Nanobody variants against the flagellar protein FliT

A phenylalanine stands out from a helix of the bacterial flagellar protein FliT, with isoleucine, glycine and methionine beside it and glutamates and arginines nearby. A nanobody modelled against this site was altered one swap at a time, and each variant was compared with the running best. All structures and effects described here are a model's predictions, plausible but never checked by experiment.

Target sequence: MKTRAERDIIFFEGMTLAALEQEDSAAFIECLLERQEVCERLVLSSTMIDADVAERFCGNEMRVIERLEEERSKLLKEIERYSDNQRALRSYSPKFPLPPVPAFFSLKK

Starting nanobody: EVQLVESGGGLVQAGGSLRLSCVASGIIANLKYMAWYRQPPGNERDWVATIFPKATNYADSVKGRFTVSRDNAKNTLYLQMNSLEPEDTATYYCWDFKNRIWGQGTLVTVSS

Computed backbone of the complex, before any changes:
């Protein structure tokens, strides 16, 4: 039981770090989609974890959010370049799907 | 179906080196998220190392001595173990995180 939780923690962190190491935008999104695909099968939501592990999860997730905002900004700039004679009406504001952070986990301390 | 087979274990003196192999047979799509674990005699399995795309990590007890690598052409995961100590004596297993499959294990014995 706790051994499975430890493997799931390692798996989630590894997928997150692998995504963050991708310089290519498509590769980054692909890694996040793979993470999302397995996330429902992980036992992170009811797992007791240390406060330092929880802080690391939050810090890594903030890095993912920051990278997603960068990718969104790039897309918005590209959309503005297509605005020729309808520039005032180009209000496209795409949202990247944010991966869910585990909704619940217990802090050990 | 994926099967994992470890090999390369044996008896070695302290300070020596061994290279373990983990060969995947069947469908190979998931060598992307792999790990090595070990089980000392009479104890539970302990994490040793992880190899993910562009990310590797090691347990503190093996950092600097062990190196994990992958050869996708051969469907093989490797663990290079240097400066072996008697406490490294264990059965070593590879683990596929995505398929949740263990190999059968290979025994490493390090004598003083």
């Amino acid at each position: 039981m706790k051994t499975r939780a430890e493997r799931d923690i390692i798996f989630f962190e590894g997928m997150t770090l692998a995504a963050l190491e991708q310089e290519d935008s498509a590769a980054f999104i692909e890694c996040l989609l793979e993470r999302q695909e397995v996330c429902e099968r992980l036992v992170l939501s009811s797992t007791m974890i240390d406060a330092d592990v929880a802080e690391r999860f939050c810090g890594n997730e903030m890095r993912v959010i920051e990278r997603l905002e960068e990718e969104r900004s790039k897309l918005l700039k590209e959309i503005e370049r297509y605005s020729d004679n309808q520039r005032a009406l180009r209000s496209y504001s795409p949202k990247f799907p944010l991966p869910p952070v585990p909704a619940f986990f217990s802090l050990k301390k | 179906e994926v099967q994992l087979v470890e090999s390369g274990g044996g008896l070695v003196q302290a300070g020596g080196s061994l290279r373990l192999s983990c060969v995947a047979s069947g469908i190979i799509a998931n060598l992307k998220y792999m790990a090595w674990y070990r089980q000392p005699p009479g104890n539970e399995r302990d994490w040793v190392a992880t190899i993910f795309p562009k990310a590797t990590n090691y347990a503190d007890s093996v950092k600097g001595r062990f190196t994990v690598s992958r050869d996708n052409a051969k469907n093989t995961l490797y663990l290079q173990m240097n400066s072996l100590e008697p406490e490294d004596t264990a059965t070593y297993y590879c683990w596929d995180f995505k398929n949740r499959i263990w190999g059968q294990g290979t025994l490493v014995t390090v004598s003083s």

Residues are numbered sequentially along each chain, not by an antibody scheme. At the start, the binder's Tyr33 (CDR1), Phe52 (CDR2) and Phe97 (CDR3) gathered around that phenylalanine, target Phe11.

Lys32Asn, in CDR1, came out behind the starting design in the prediction. The lysine had formed a salt bridge with target Glu34, which a shorter, neutral asparagine cannot reproduce. That may explain the loss, although the variant could not be placed reliably on the target.

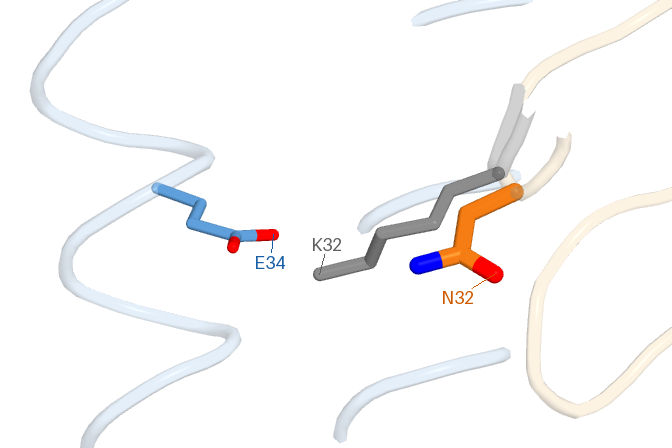
Lys32Asn laid onto the earlier pose near target Glu34, with the old side chain gray, the new one orange and the target residue blue. The close-ups each come from a single predicted structure, whose polar contacts are dashed; a bond that most other predictions lack is treated as absent in the text.

With Phe52Leu, in CDR2, predicted binding was much weaker. The ring had rested against target Phe11, Gly14 and Met15, and the variant had no dependable pose. Glycine leaves an open patch on a helix, which a flat ring probably covers better than leucine does.

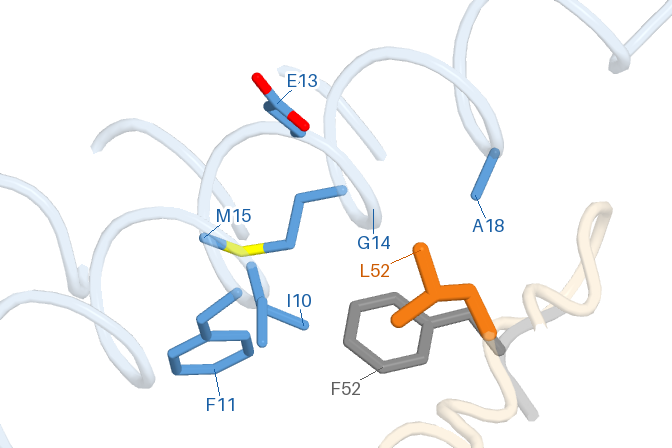
Phe52Leu overlaid on the earlier pose, with target residues including Phe11, Gly14 and Met15.

Pro53Ala left predicted affinity about the same, and proline was kept. Either residue at this CDR2 position only grazed target Ala18 and Gln22. Binder Trp47 lost its contact with target Ile10, at no evident cost.

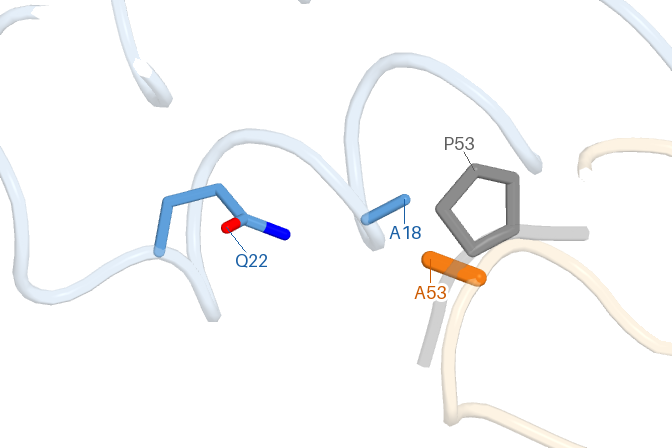
Pro53Ala beside target Ala18 and Gln22.

Tyr33Arg, in CDR1, was predicted to diminish binding greatly. Tyrosine had lain against target Phe11 and Met15 while hydrogen bonding to Glu34. The variant gave no trustworthy pose, suggesting that in this design a flexible, charged chain could not stand in for the ring.

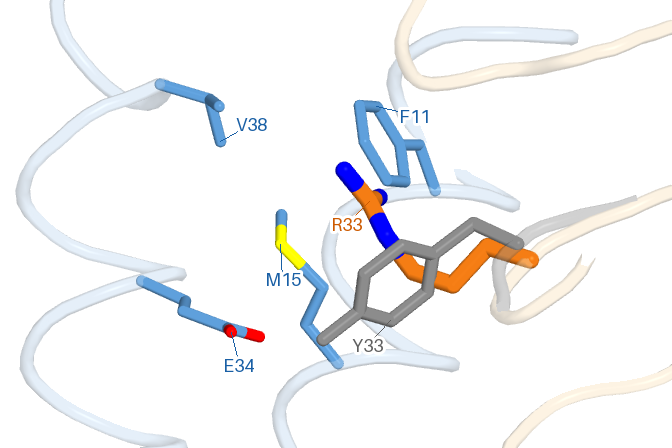
Tyr33Arg laid onto the earlier pose, near target Phe11, Met15, Glu34 and Val38.

For Tyr33Gln, predicted affinity was far lower, and the binder's placement was uncertain. Glutamine could in principle hydrogen bond to target Glu34, but it offers little nonpolar surface to Phe11 and Met15, so a polar tip alone seemed insufficient.

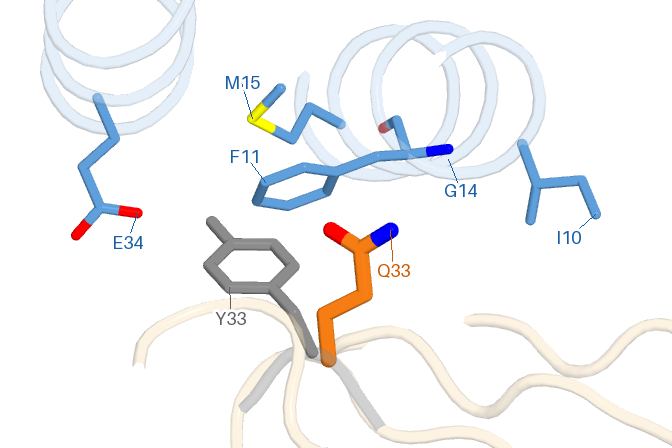
Tyr33Gln overlaid on the earlier pose, with target residues including Phe11, Met15 and Glu34.

Met34Val, in CDR1, came out far ahead in the prediction and became the running best. Methionine had made no consistent target contact and valine only brushed target Phe11, but the binder shifted on the site. Binder Tyr33 gained a hydrogen bond to target Glu37 and packing against Val38, and binder Ala35 settled against target Phe11. In exchange, binder Lys32, Tyr37 and Phe52 lost their respective contacts with target Glu34, Arg7 and Phe11. The compact valine probably acted indirectly, changing how its neighbours were presented.

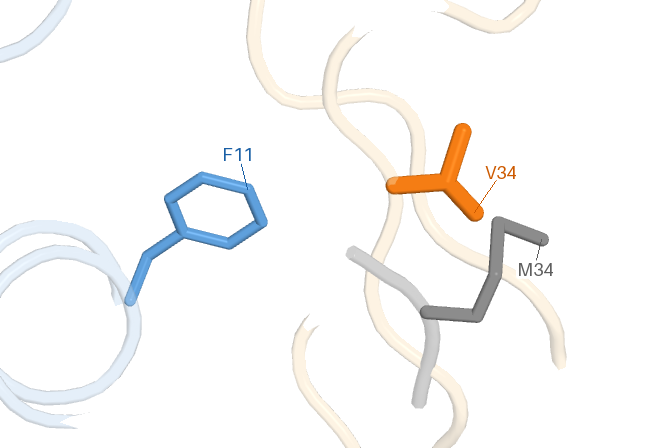
Met34Val next to target Phe11.

Predicted affinity decreased sharply with Lys54Gly, in CDR2. In the running best, the lysine had lain along target Glu30 and Glu34, whereas glycine only skimmed Glu21 and Gln22. The binder moved again, reversing the contact gains and losses just described for Met34Val. A long, positive side chain against this acidic patch may therefore help to hold the favored pose.

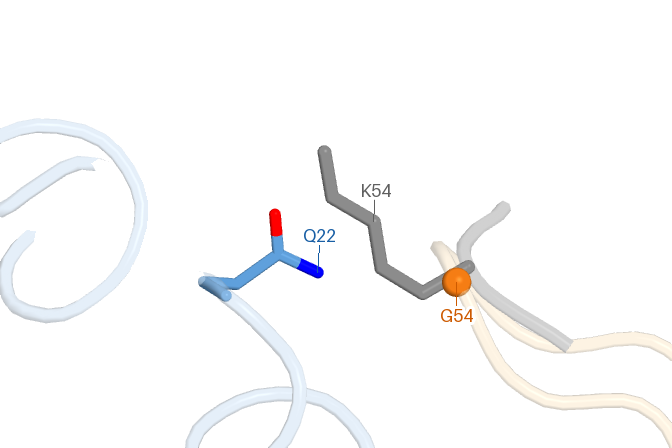
Lys54Gly near target Gln22, with the old binder laid onto the new pose.

Arg100Tyr, in CDR3, made predicted binding much weaker. Arginine had leaned on target Arg4, formed a salt bridge with Asp8 and hydrogen bonded to the backbone of Arg41. No reliable pose emerged with tyrosine, which lacks the charge and the multiple hydrogen bond donors that presumably suited this spot.

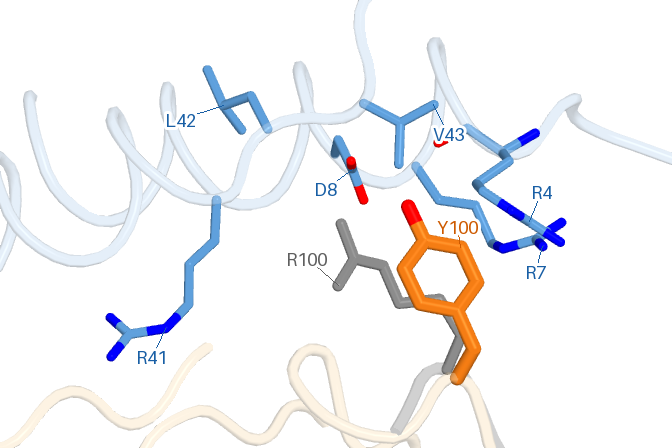
Arg100Tyr overlaid on the earlier pose, with target residues including Arg4, Asp8 and Arg41.

Lys98Asp, also in CDR3, was predicted to boost binding and was carried forward with Met34Val. Lysine had found no steady partner, while aspartate formed a salt bridge with target Arg41. Putting a negative charge beside that arginine likely accounted for the gain, even though binder Phe97 lost its contact with target Asp8.

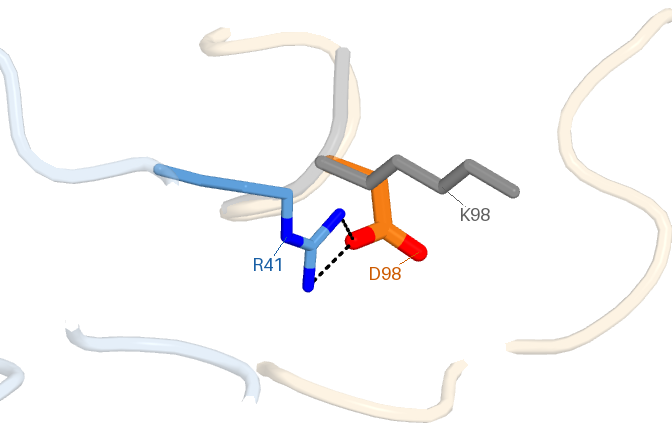
Lys98Asp beside target Arg41.

Thr56Ser made no appreciable difference to predicted affinity and was not retained. Both small hydroxyl side chains sat at the fringe of the CDR2 contact, scarcely reaching target Ala18 and Glu21, so threonine's methyl group apparently contributed little.

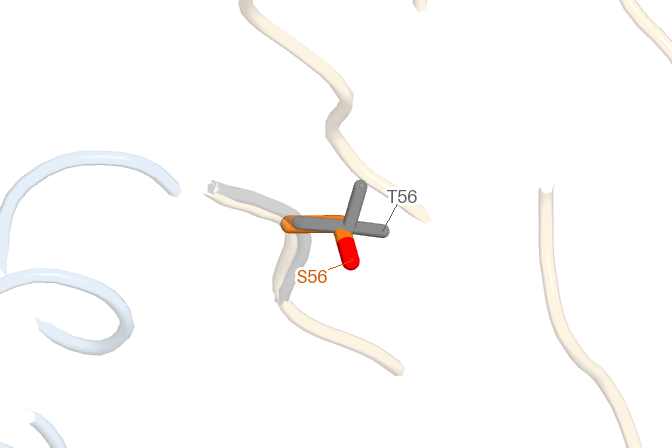
Thr56Ser, with no target residue close enough to be drawn.

With Val34Asp, predicted affinity was lower than for the running best. Aspartate brushed target Phe11 just as valine had, and the changes lay elsewhere. Binder Arg45 lost a backbone hydrogen bond to target Lys2, and binder Asn57 lost its packing against target Gly14 and its hydrogen bond to Glu21, although binder Phe97 regained target Asp8. Position 34 usually points into a nanobody's core, where a charge could unsettle the surrounding loops.

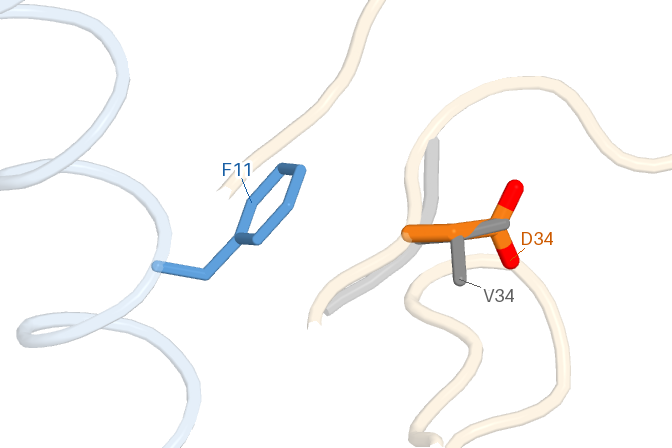
Val34Asp next to target Phe11.

Thr56Lys came out behind in the prediction. Like threonine, lysine made only glancing contact with target Ala18 and Glu21, and it formed no salt bridge with the glutamate. The contacts did not explain the decline.

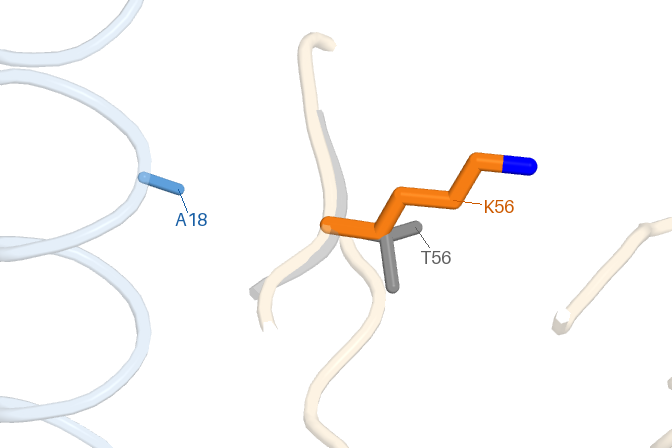
Thr56Lys near target Ala18.

Asp98Glu was about level with the running best in the prediction, so aspartate stayed. Glutamate preserved the salt bridge with target Arg41, which suggests that the negative charge mattered more than the exact reach.

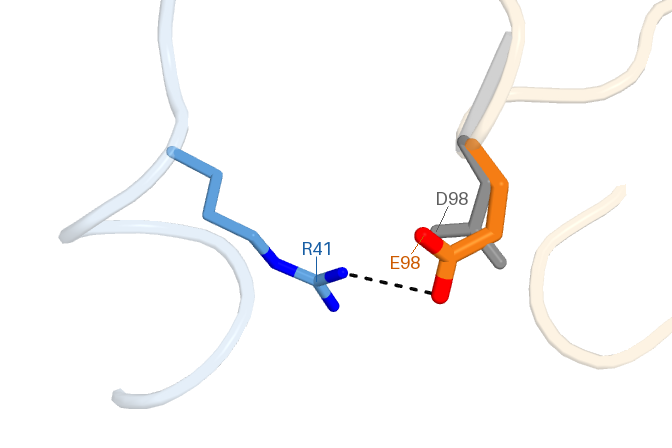
Asp98Glu beside target Arg41.

After Val34Ile, predicted binding was essentially unchanged, and valine remained. Isoleucine had the same marginal contact with target Phe11. Taken with methionine and aspartate, this pointed to a preference for a nonpolar side chain that branches close to the backbone.

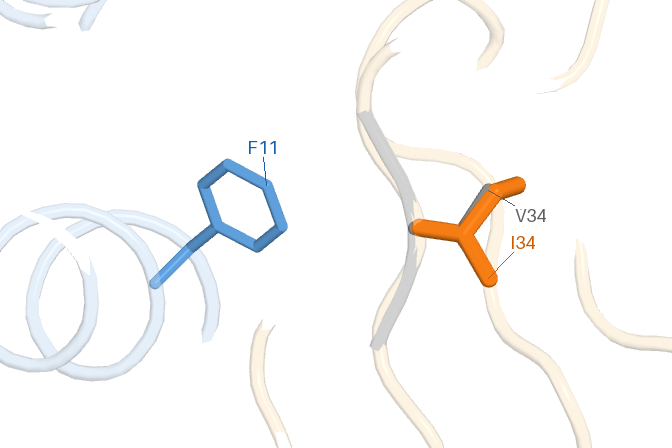
Val34Ile next to target Phe11.

Phe97Tyr, in CDR3, decreased predicted affinity. Phenylalanine had nestled among target Phe11, Val38, Arg41 and Leu42, and tyrosine traded the Leu42 contact for Asp8. Binder Lys54 gained a salt bridge with target Glu30, but binder Arg100 came close to the positive charge of target Arg4, and binder Asn57 lost touch with target Leu17. The added hydroxyl may have suited this largely nonpolar patch poorly and nudged the interface.

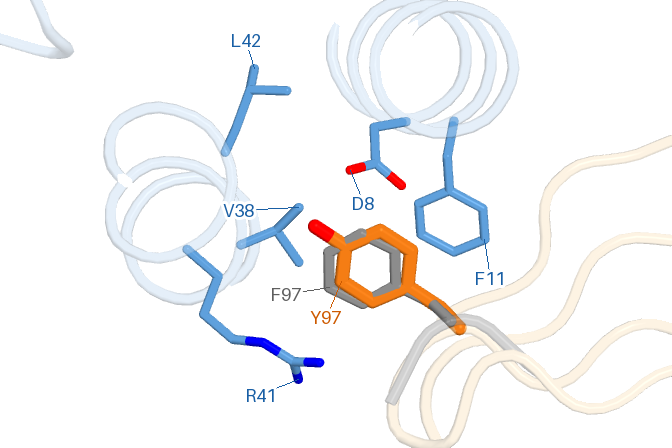
Phe97Tyr among target Asp8, Phe11, Val38, Arg41 and Leu42.

Tyr33Ile fell far behind in the prediction. By this stage the tyrosine was contacting target Phe11, Met15, Glu34 and Val38 and hydrogen bonding to Glu34 and Glu37. Isoleucine yielded no convincing pose, plausibly because it is shorter and has no polar group to offer the glutamates.

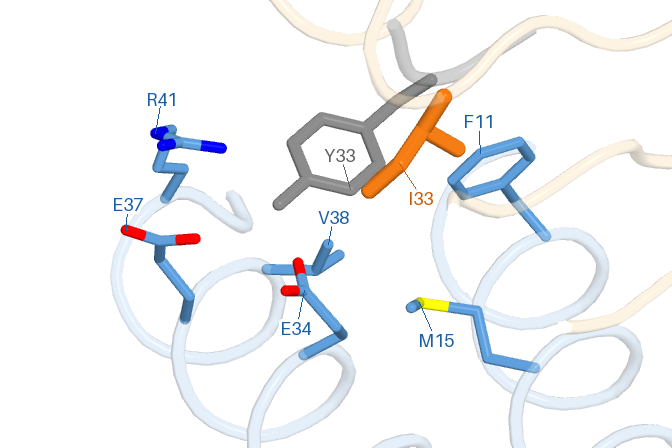
Tyr33Ile laid onto the earlier pose, with target residues including Phe11, Met15, Glu34 and Glu37.

Tyr33Arg, now made on the Met34Val/Lys98Asp design, left predicted affinity about the same, and tyrosine was kept. Arginine still lay against target Phe11 and formed a salt bridge with Glu37, though it gave up tyrosine's other contacts and sat near the positive Arg41. Binder Asp98 added a backbone hydrogen bond to target Arg41, while binder Lys54 lost contact with target Cys31. The same swap had been very costly in the starting design. The shifted pose may have brought target Glu37 within reach, or binder Asp98 may have offset the nearby positive charge, but no variant separated these possibilities.

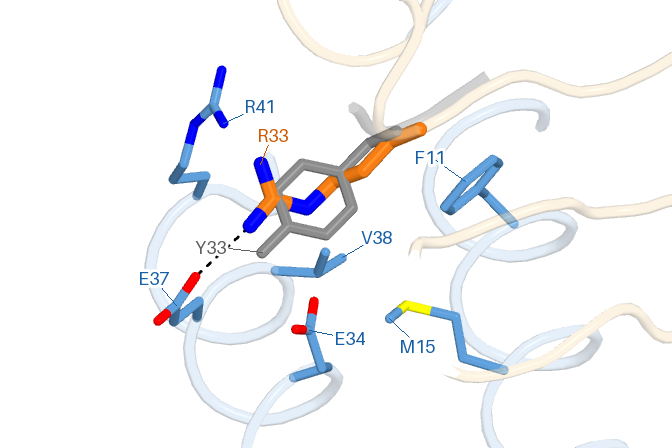
Tyr33Arg with target residues including Phe11, Glu37 and Arg41.

The best design overall was Met34Val/Lys98Asp, with a confidently modelled interface and far stronger predicted binding than the starting nanobody.

Final sequence: EVQLVESGGGLVQAGGSLRLSCVASGIIANLKYVAWYRQPPGNERDWVATIFPKATNYADSVKGRFTVSRDNAKNTLYLQMNSLEPEDTATYYCWDFDNRIWGQGTLVTVSS

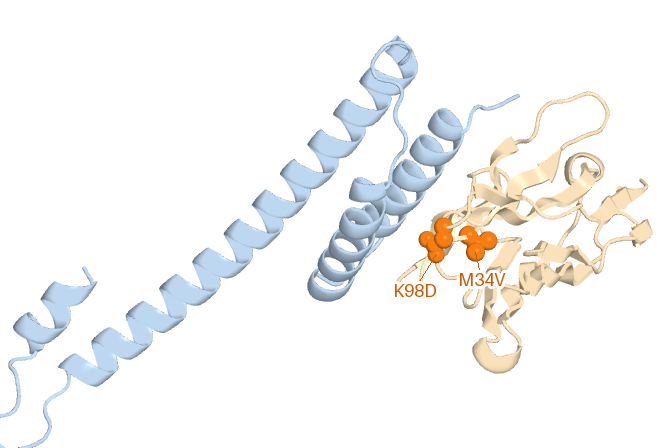
The final complex, with FliT pale blue, the nanobody pale orange and the changed side chains, Val34 and Asp98, as orange spheres.

Taken together, the predictions favored a binder that covers the nonpolar patch around target Phe11, Met15 and Val38 with large side chains. Phenylalanine was preferred at binder positions 52 and 97. Position 33 appeared to need both packing against target Phe11 and a polar tip that reaches the glutamates, which tyrosine supplied throughout and arginine only in the later design. Behind these contacts, valine or isoleucine was favored at position 34.

Around that patch, the predictions favored complementary charges: binder Lys54 along target Glu30 and Glu34, binder Arg100 against target Asp8, and aspartate or glutamate at binder position 98 facing target Arg41. Binder Lys32, tested only in the starting pose, ended up paired with target Glu37. The predictions argued against losing those charges, and against glutamine or isoleucine at binder position 33, methionine or aspartate at 34, leucine at 52, lysine at 56 and an added hydroxyl at 97.